# Mutating a nanobody against a fibronectin type-III domain-containing protein

The target was a fibronectin type-III domain-containing protein from Eurotatoria.

Target sequence: MKILDTPEGPLGISEIKPDSCVLTWKPPKNDGGSPISNYIIEKFDTKKGDWQKVSSFCRVPFYEVTGLNEGSEYKFRVSAENIYGQSTPLECEKPIIAKHPFSMFN

Starting nanobody, numbered sequentially like the target: QVQLVESGGGLVQAGGSLRLSCAASRSIFREYLIGWYRQAPGKQRELVADIISQGSPFYADSVKGRFTIARDNAKNTAYLQMNSLKPEDTAVYYCNALLYIGKILRLWGQGTQVTVSS

Predicted complex (target, then binder):
């Protein structure tokens, strides 16, 4: 039995708002011999210095993160999970700031 | 735009079987979750089963071993085989899909009545 692969990247972050954003990724190329059960989504508030679970039961390769604090800077990571365990995480390339989209003022 | 077309409900005696179908109105090339919720009179809508193409199916505890969900990706259709039906399975069954098309969309079918008589 093999550990299932990391989700395929990039970990996209879009629809950034003061309290939410949308994450997108692709399923792992190899599931290690058992179908994927779910994804685990975590956020990192750079002020708090700790990874926190956002969801342990996401069934699709996309997720709307809510409850972000306006003006705070966040990183995200996503792991896949099946009956044999949890993959290494896919991390975003750069943090984002929870704020109104810049294009609203252009 | 994707629409869900569902069928297969009806009246059946306890112990009987029904097969529900739910077809998406067009091809969805990305991963999407499709399944069924049900709602009995005076109760909240509850998840029954769902499935994605590269993952395990999910079943509510109340239906495990009796219901089987499957999907035909070429037809964008999901099927719910309901065996050993009980009167408590009586409800309106709603097809549901969750997908991403530049935004997250949750779609609902119109519902199909399933009635299980004693």

All structures and binding effects described here were computed estimates, and none was measured.

## p.Leu99Pro + p.Tyr100Trp

This CDR3 mutant was strongly disfavored by the calculation. The binder's Tyr100 had hydrogen-bonded to target Ser14 and packed against Val22, Thr24 and Phe62, which Leu99 only grazed. The mutant had no reliable docking, so proline's backbone constraint and tryptophan's bulk both remained possible causes.

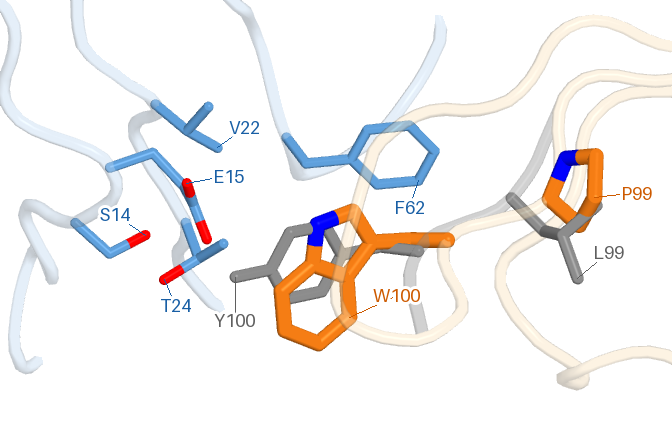
p.Leu99Pro + p.Tyr100Trp near target Ser14, Val22, Thr24 and Phe62, with old side chains gray, new ones orange and target residues blue. Each close-up shows one of several predicted models, with close polar atoms joined by dashes; some don't hold up in repeat predictions, and the text doesn't count them.

## p.Ser56Arg + p.Ile104Asp

The pair ranked far worse than the starting design, and could not be placed with confidence. In CDR2, Ser56 had used its backbone to hydrogen-bond with target Ile36 and Arg59. In CDR3, Ile104 had covered target Val22, Phe62, Tyr63 and Glu64. Aspartate plausibly suited that largely hydrophobic, partly acidic patch poorly, though arginine may have contributed.

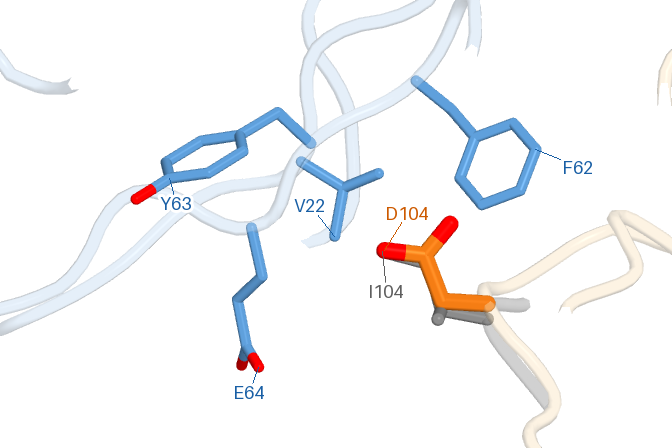
p.Ile104Asp, laid onto the earlier pose, beside target Val22, Phe62, Tyr63 and Glu64.

## p.Arg30Lys + p.Glu31Asn

These CDR1 mutations were predicted to bind better, and the mutant became the current lead. Neither residue at position 30 touched the target consistently, and Asn31 rested on target Pro61 as glutamate had. Removing a charge beside a nonpolar ring may have helped, but the contacts did not explain the gain.

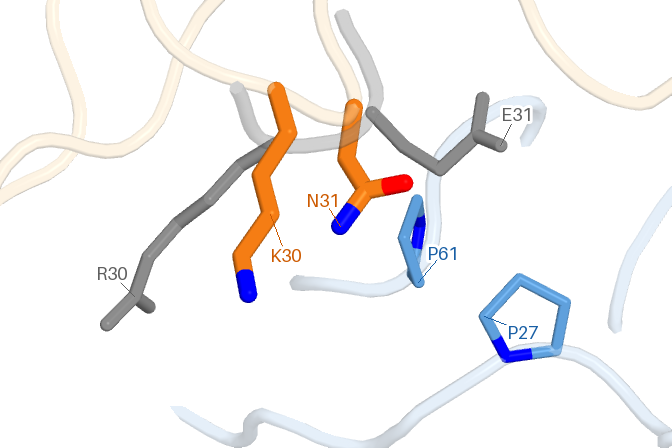
p.Arg30Lys + p.Glu31Asn with target Pro27 and Pro61.

## p.Ser56Tyr + p.Tyr100Leu

The modelled interaction became much weaker than in the current lead. Tyr56 lay against target Pro35 and Ile36 and kept the bond to Arg59, but lost the backbone pairing with Ile36. The binder's Ile52 shifted from target Val60 to Arg59. Leu100 reached Phe62 but not Thr24, so either loop could have been responsible.

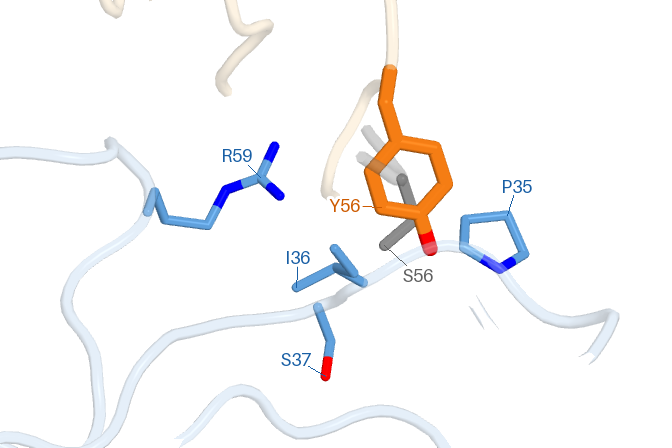
p.Ser56Tyr beside target Pro35, Ile36, Ser37 and Arg59.

## p.Leu99Val

This conservative CDR3 mutation ranked worse. Valine, like leucine, only brushed target Phe62, leaving no contact change to account for it. Perhaps the shorter, β-branched side chain supported the loop less well.

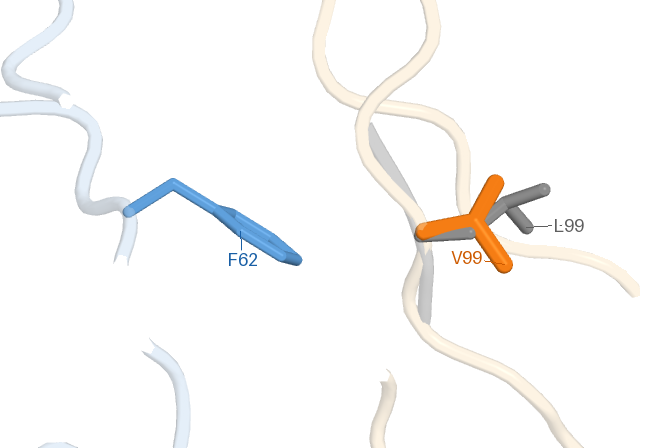
p.Leu99Val near target Phe62.

## p.Asn31Ser + p.Tyr100Phe

The calculation disfavored this mutant. Ser31 let go of target Pro61, and the binder's Ile52 left Val60. Phe100 retained target Thr24 and Phe62 and added Val22, while the binder's Tyr32 settled against Val60, Pro61 and Phe62. The extra packing did not translate into a better rank.

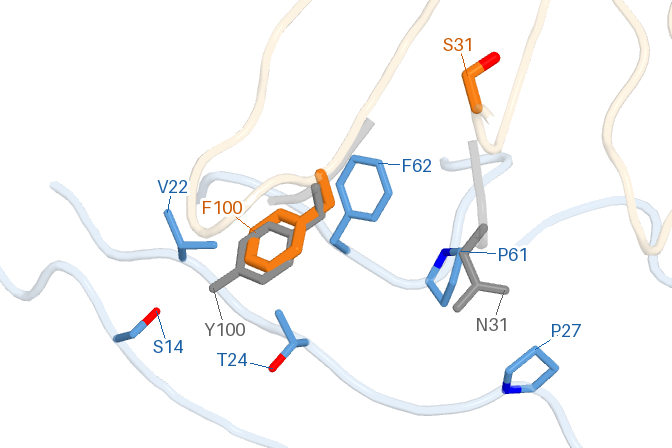
p.Asn31Ser + p.Tyr100Phe with target Val22, Thr24, Pro61 and Phe62.

## p.Ser56Phe + p.Leu99Asp

Predicted binding was worse with this pair. Phe56 leaned on target Pro35 and Ser37 and still bonded to Arg59, but the backbone pairing with Ile36 disappeared. The binder's Ile52 moved from Val60 to Arg59, and its Asn31 left Pro61. Asp99 stayed marginal to target Phe62, although its charge could have disturbed CDR3.

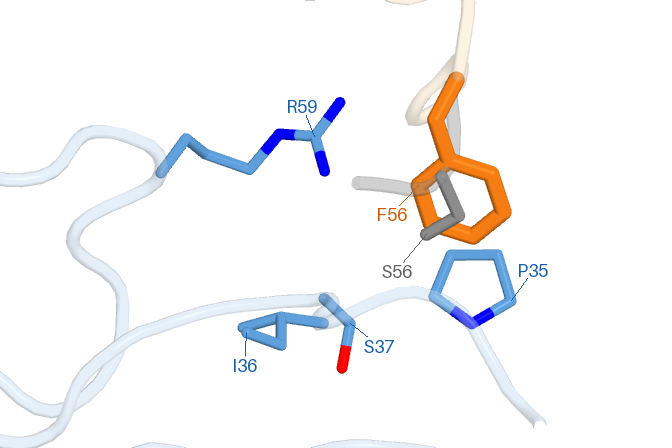
p.Ser56Phe beside target Pro35, Ile36, Ser37 and Arg59.

## p.Ser56Asp + p.Gly102Leu

Together these were predicted to be very damaging. Asp56 touched target Pro35 and kept its backbone bond to Arg59, without forming a salt bridge. The Ile36 pairing was lost, as was binder Ile52's contact with Val60, although Tyr100 gained Val22. In CDR3, Leu102 skimmed target Glu15 as glycine had, but may have restricted the loop.

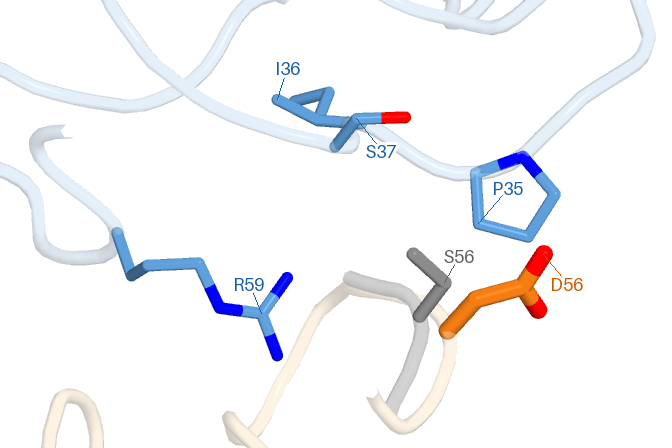
p.Ser56Asp beside target Pro35, Ile36, Ser37 and Arg59.

## p.Pro57Ile

This CDR2 mutant ranked below the current lead. Both residues had little contact with target Arg59, yet the binder's Ser56 lost its pairing with Ile36 and its Ile52 left Val60. Proline's rigid backbone had probably helped position those neighbors.

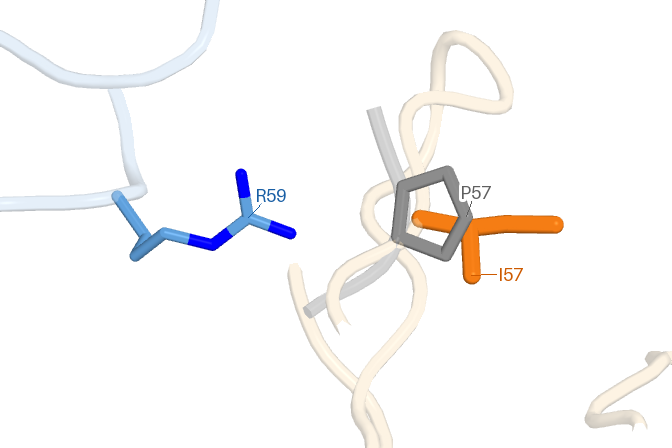
p.Pro57Ile near target Arg59.

## p.Ser56Thr

Adding just a methyl group weakened the modelled interaction. Thr56 kept the backbone bond to target Arg59 but lost the one with Ile36, and binder Ile52 again traded Val60 for Arg59. This single mutation suggested that position 56 had little room for anything larger than serine, consistent with the earlier pairs.

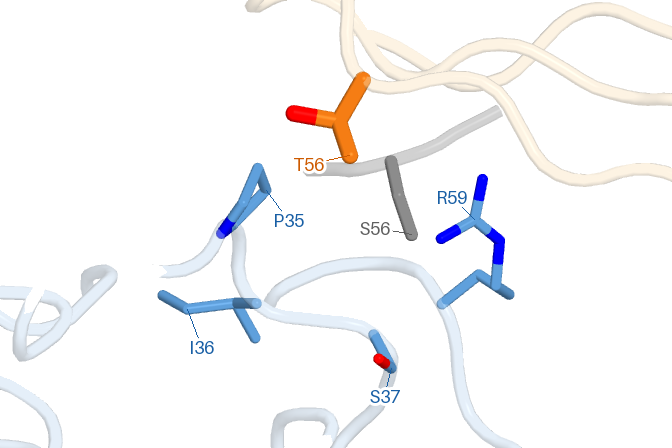
p.Ser56Thr beside target Pro35, Ile36, Ser37 and Arg59.

## p.Lys103Arg

This CDR3 mutation was predicted to be tolerated, with about the same rank, and was not kept. Both basic side chains only grazed target Glu15, and neither formed a salt bridge with it.

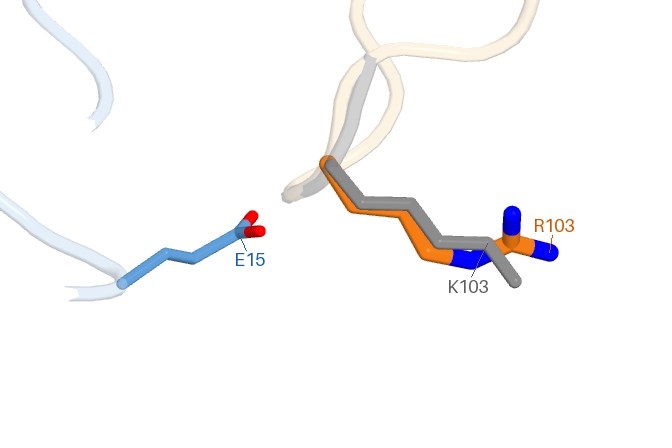
p.Lys103Arg near target Glu15.

## p.Ser53Ala + p.Gly55Gln

The calculation favored this CDR2 pair, making it the current lead. Gly55 had scarcely reached target Pro35 and Ile36, whereas Gln55 packed against Ile36 and hydrogen-bonded to the backbone of Arg59. Position 53 remained without a steady contact, and binder Asn31 lost Pro61. Glutamine's reach offered a plausible explanation, but it was not tested apart from Ala53.

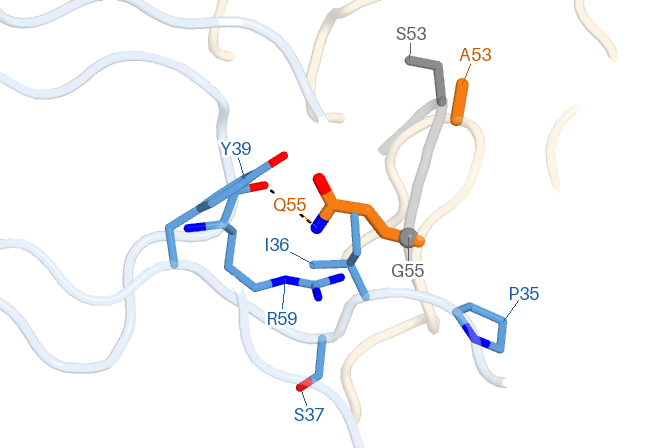
p.Ser53Ala + p.Gly55Gln with target Pro35, Ile36, Ser37, Tyr39 and Arg59.

## p.Leu33Phe + p.Ile51Leu

This mutant was predicted to bind far worse than the new lead, and its placement was uncertain. Leu33 in CDR1 had sat against target Arg59 and Val60, while Ile51 in CDR2 had hardly met Arg59. The aromatic ring may have crowded the interface, or Leu51 may have altered the support beneath CDR2.

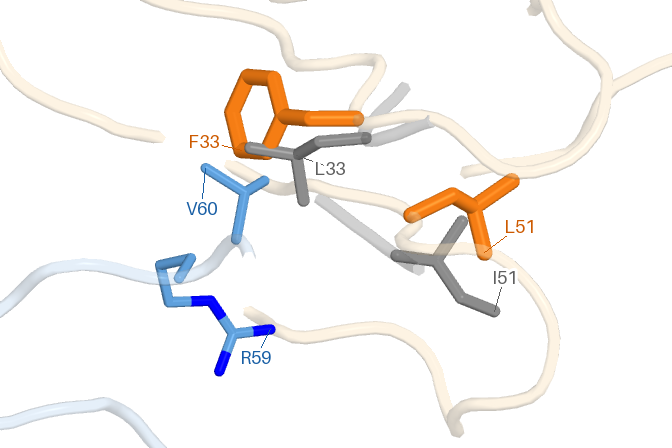
p.Leu33Phe + p.Ile51Leu near target Arg59 and Val60.

## p.Leu33Arg + p.Ser56Met

A large drop in rank followed these mutations. Arg33 kept target Val60 but lost Arg59, possibly through charge repulsion. Met56 touched target Pro35 and retained the Arg59 bond, but the Ile36 pairing broke and binder Ile52 slid from Val60 to Arg59, as with threonine.

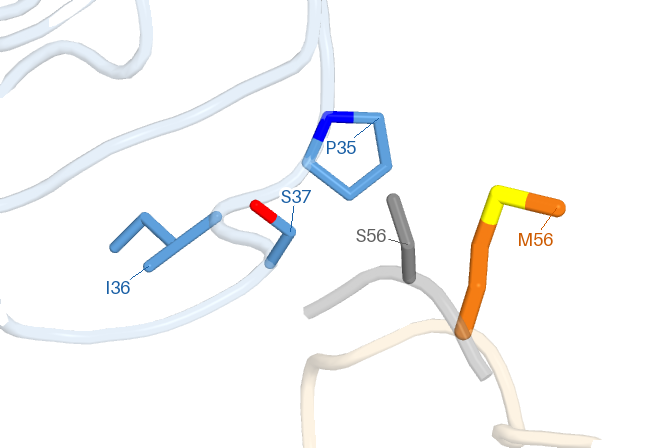
p.Ser56Met beside target Pro35, Ile36 and Ser37.

## p.Leu33Asn

On its own, this mutation was predicted to be highly damaging. Asn33 still met target Val60 but no longer packed against Arg59. With the phenylalanine and arginine mutants, this suggested that the site needed both leucine's shape and its hydrophobicity, probably to cover the aliphatic stem of Arg59.

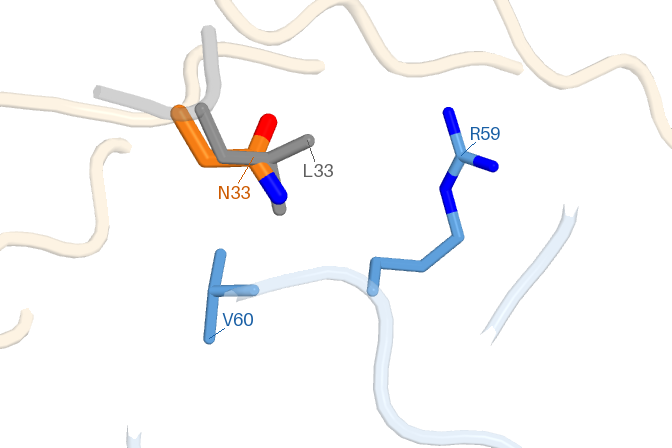
p.Leu33Asn near target Arg59 and Val60.

## p.Ile52Asn

The modelled interaction grew stronger, and this CDR2 mutant became the current lead. Ile52 had packed against target Val60, whereas Asn52 hydrogen-bonded to the backbone of Ile36. The binder's contacts rearranged around it: Gln54 met Ile36, Ser56 met Ser37, and Asn31 regained Pro61. Gln55 lost its hold on Ile36 and Arg59, and Ser56 lost its Ile36 pairing. The amide apparently offered a better way to anchor this target loop.

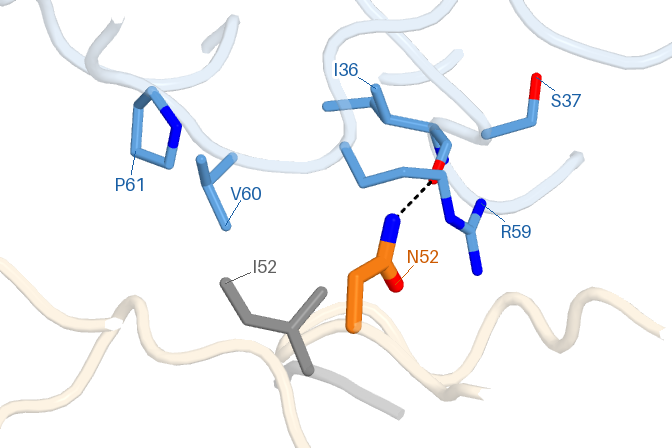
p.Ile52Asn with target Ile36, Ser37, Arg59, Val60 and Pro61.

## p.Asn52Ser + p.Leu99Asp

Against that lead, the pair was heavily disfavored. Ser52, perhaps too short, lost the bond to target Ile36 and only brushed Arg59, while Asp99 remained marginal to Phe62. The binder's Gln54 left Ile36, Ser56 left Ser37 and Ile104 left Tyr63. Ser56 now bonded to the Ile36 backbone and Leu98 gained Val60, but these did not compensate. Either mutation could have driven the decline.

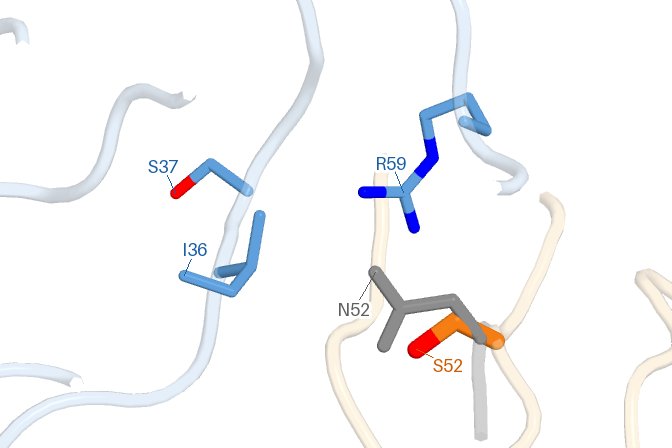
p.Asn52Ser beside target Ile36, Ser37 and Arg59.

## p.Phe58Gln + p.Lys103Phe

Predicted binding was essentially unchanged, and the current lead stayed. In CDR2, Gln58 packed against target Arg59, which phenylalanine had only skimmed. Phe103 was as peripheral to target Glu15 as lysine had been. Unless their effects cancelled, both positions were fairly permissive.

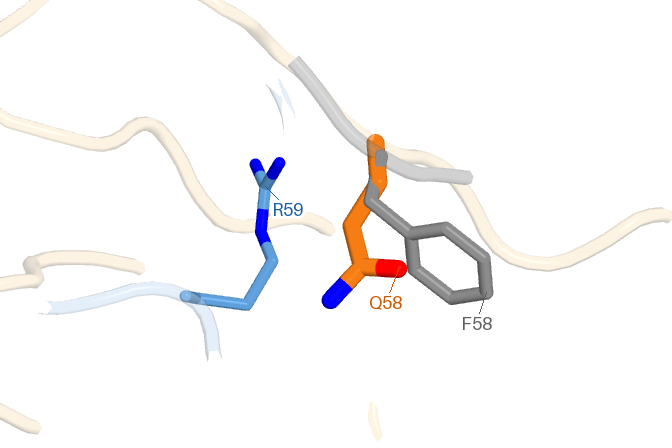
p.Phe58Gln near target Arg59.

## p.Asn52Asp + p.Lys103Asn

This mutant ranked far worse. Asp52 lost the bond to the target Ile36 backbone and barely reached Ile36 or Arg59, while binder Gln54 and Ser56 lost their packing on Ile36 and Ser37. Asn103 still only grazed target Glu15. Aspartate lacks asparagine's side-chain hydrogen-bond donor, making position 52 the likelier cause, though it was not isolated.

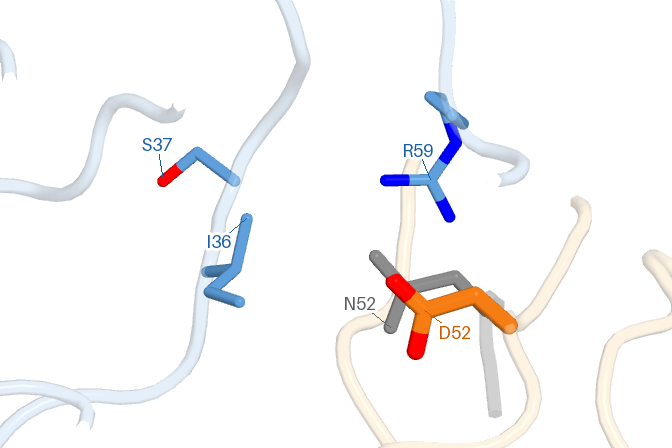
p.Asn52Asp beside target Ile36, Ser37 and Arg59.

## The final design and what the target wants

The best design carried p.Arg30Lys + p.Glu31Asn + p.Ile52Asn + p.Ser53Ala + p.Gly55Gln. It ranked far better than the start and had a confidently predicted interface.

Final sequence: QVQLVESGGGLVQAGGSLRLSCAASRSIFKNYLIGWYRQAPGKQRELVADINAQQSPFYADSVKGRFTIARDNAKNTAYLQMNSLKPEDTAVYYCNALLYIGKILRLWGQGTQVTVSS

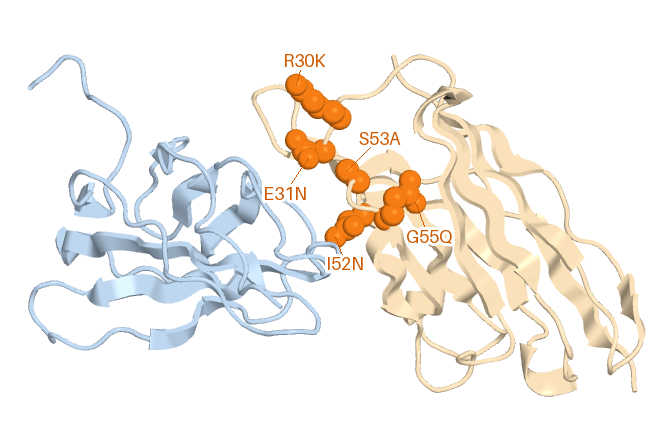
The final complex, with the target pale blue, the binder pale orange and side chains differing from the start as orange spheres.

The predictions favored hydrophobic cover for the target's strand surface. The binder's Leu98, Tyr100 and Ile104 converged on Phe62, with Tyr100 extending to Thr24 and Ile104 to Val22, Tyr63 and Glu64. Leu98 was never varied, and positions 100 and 104 changed only in pairs, so their individual requirements remained inferences.

At the target's loops, the calculations favored a compact aliphatic side chain at binder position 33 against Arg59 and Val60, a neutral amide at 52 to bond with the Ile36 backbone, and a small serine at 56, beside Ser37 and backbone-bonded to Arg59. Binder Asp50 supplied an untested salt bridge to Arg59, while Gln54 and Asn31 rested on Ile36 and Pro61.

The predictions argued against polar or bulky replacements for binder Leu33, enlarging Ser56, losing the Asn52 amide and placing an acid at 104. They also favored keeping Pro57 and Leu99, which seemed to shape their loops despite scant target contact. Binder positions 58 and 103 appeared to offer the most freedom.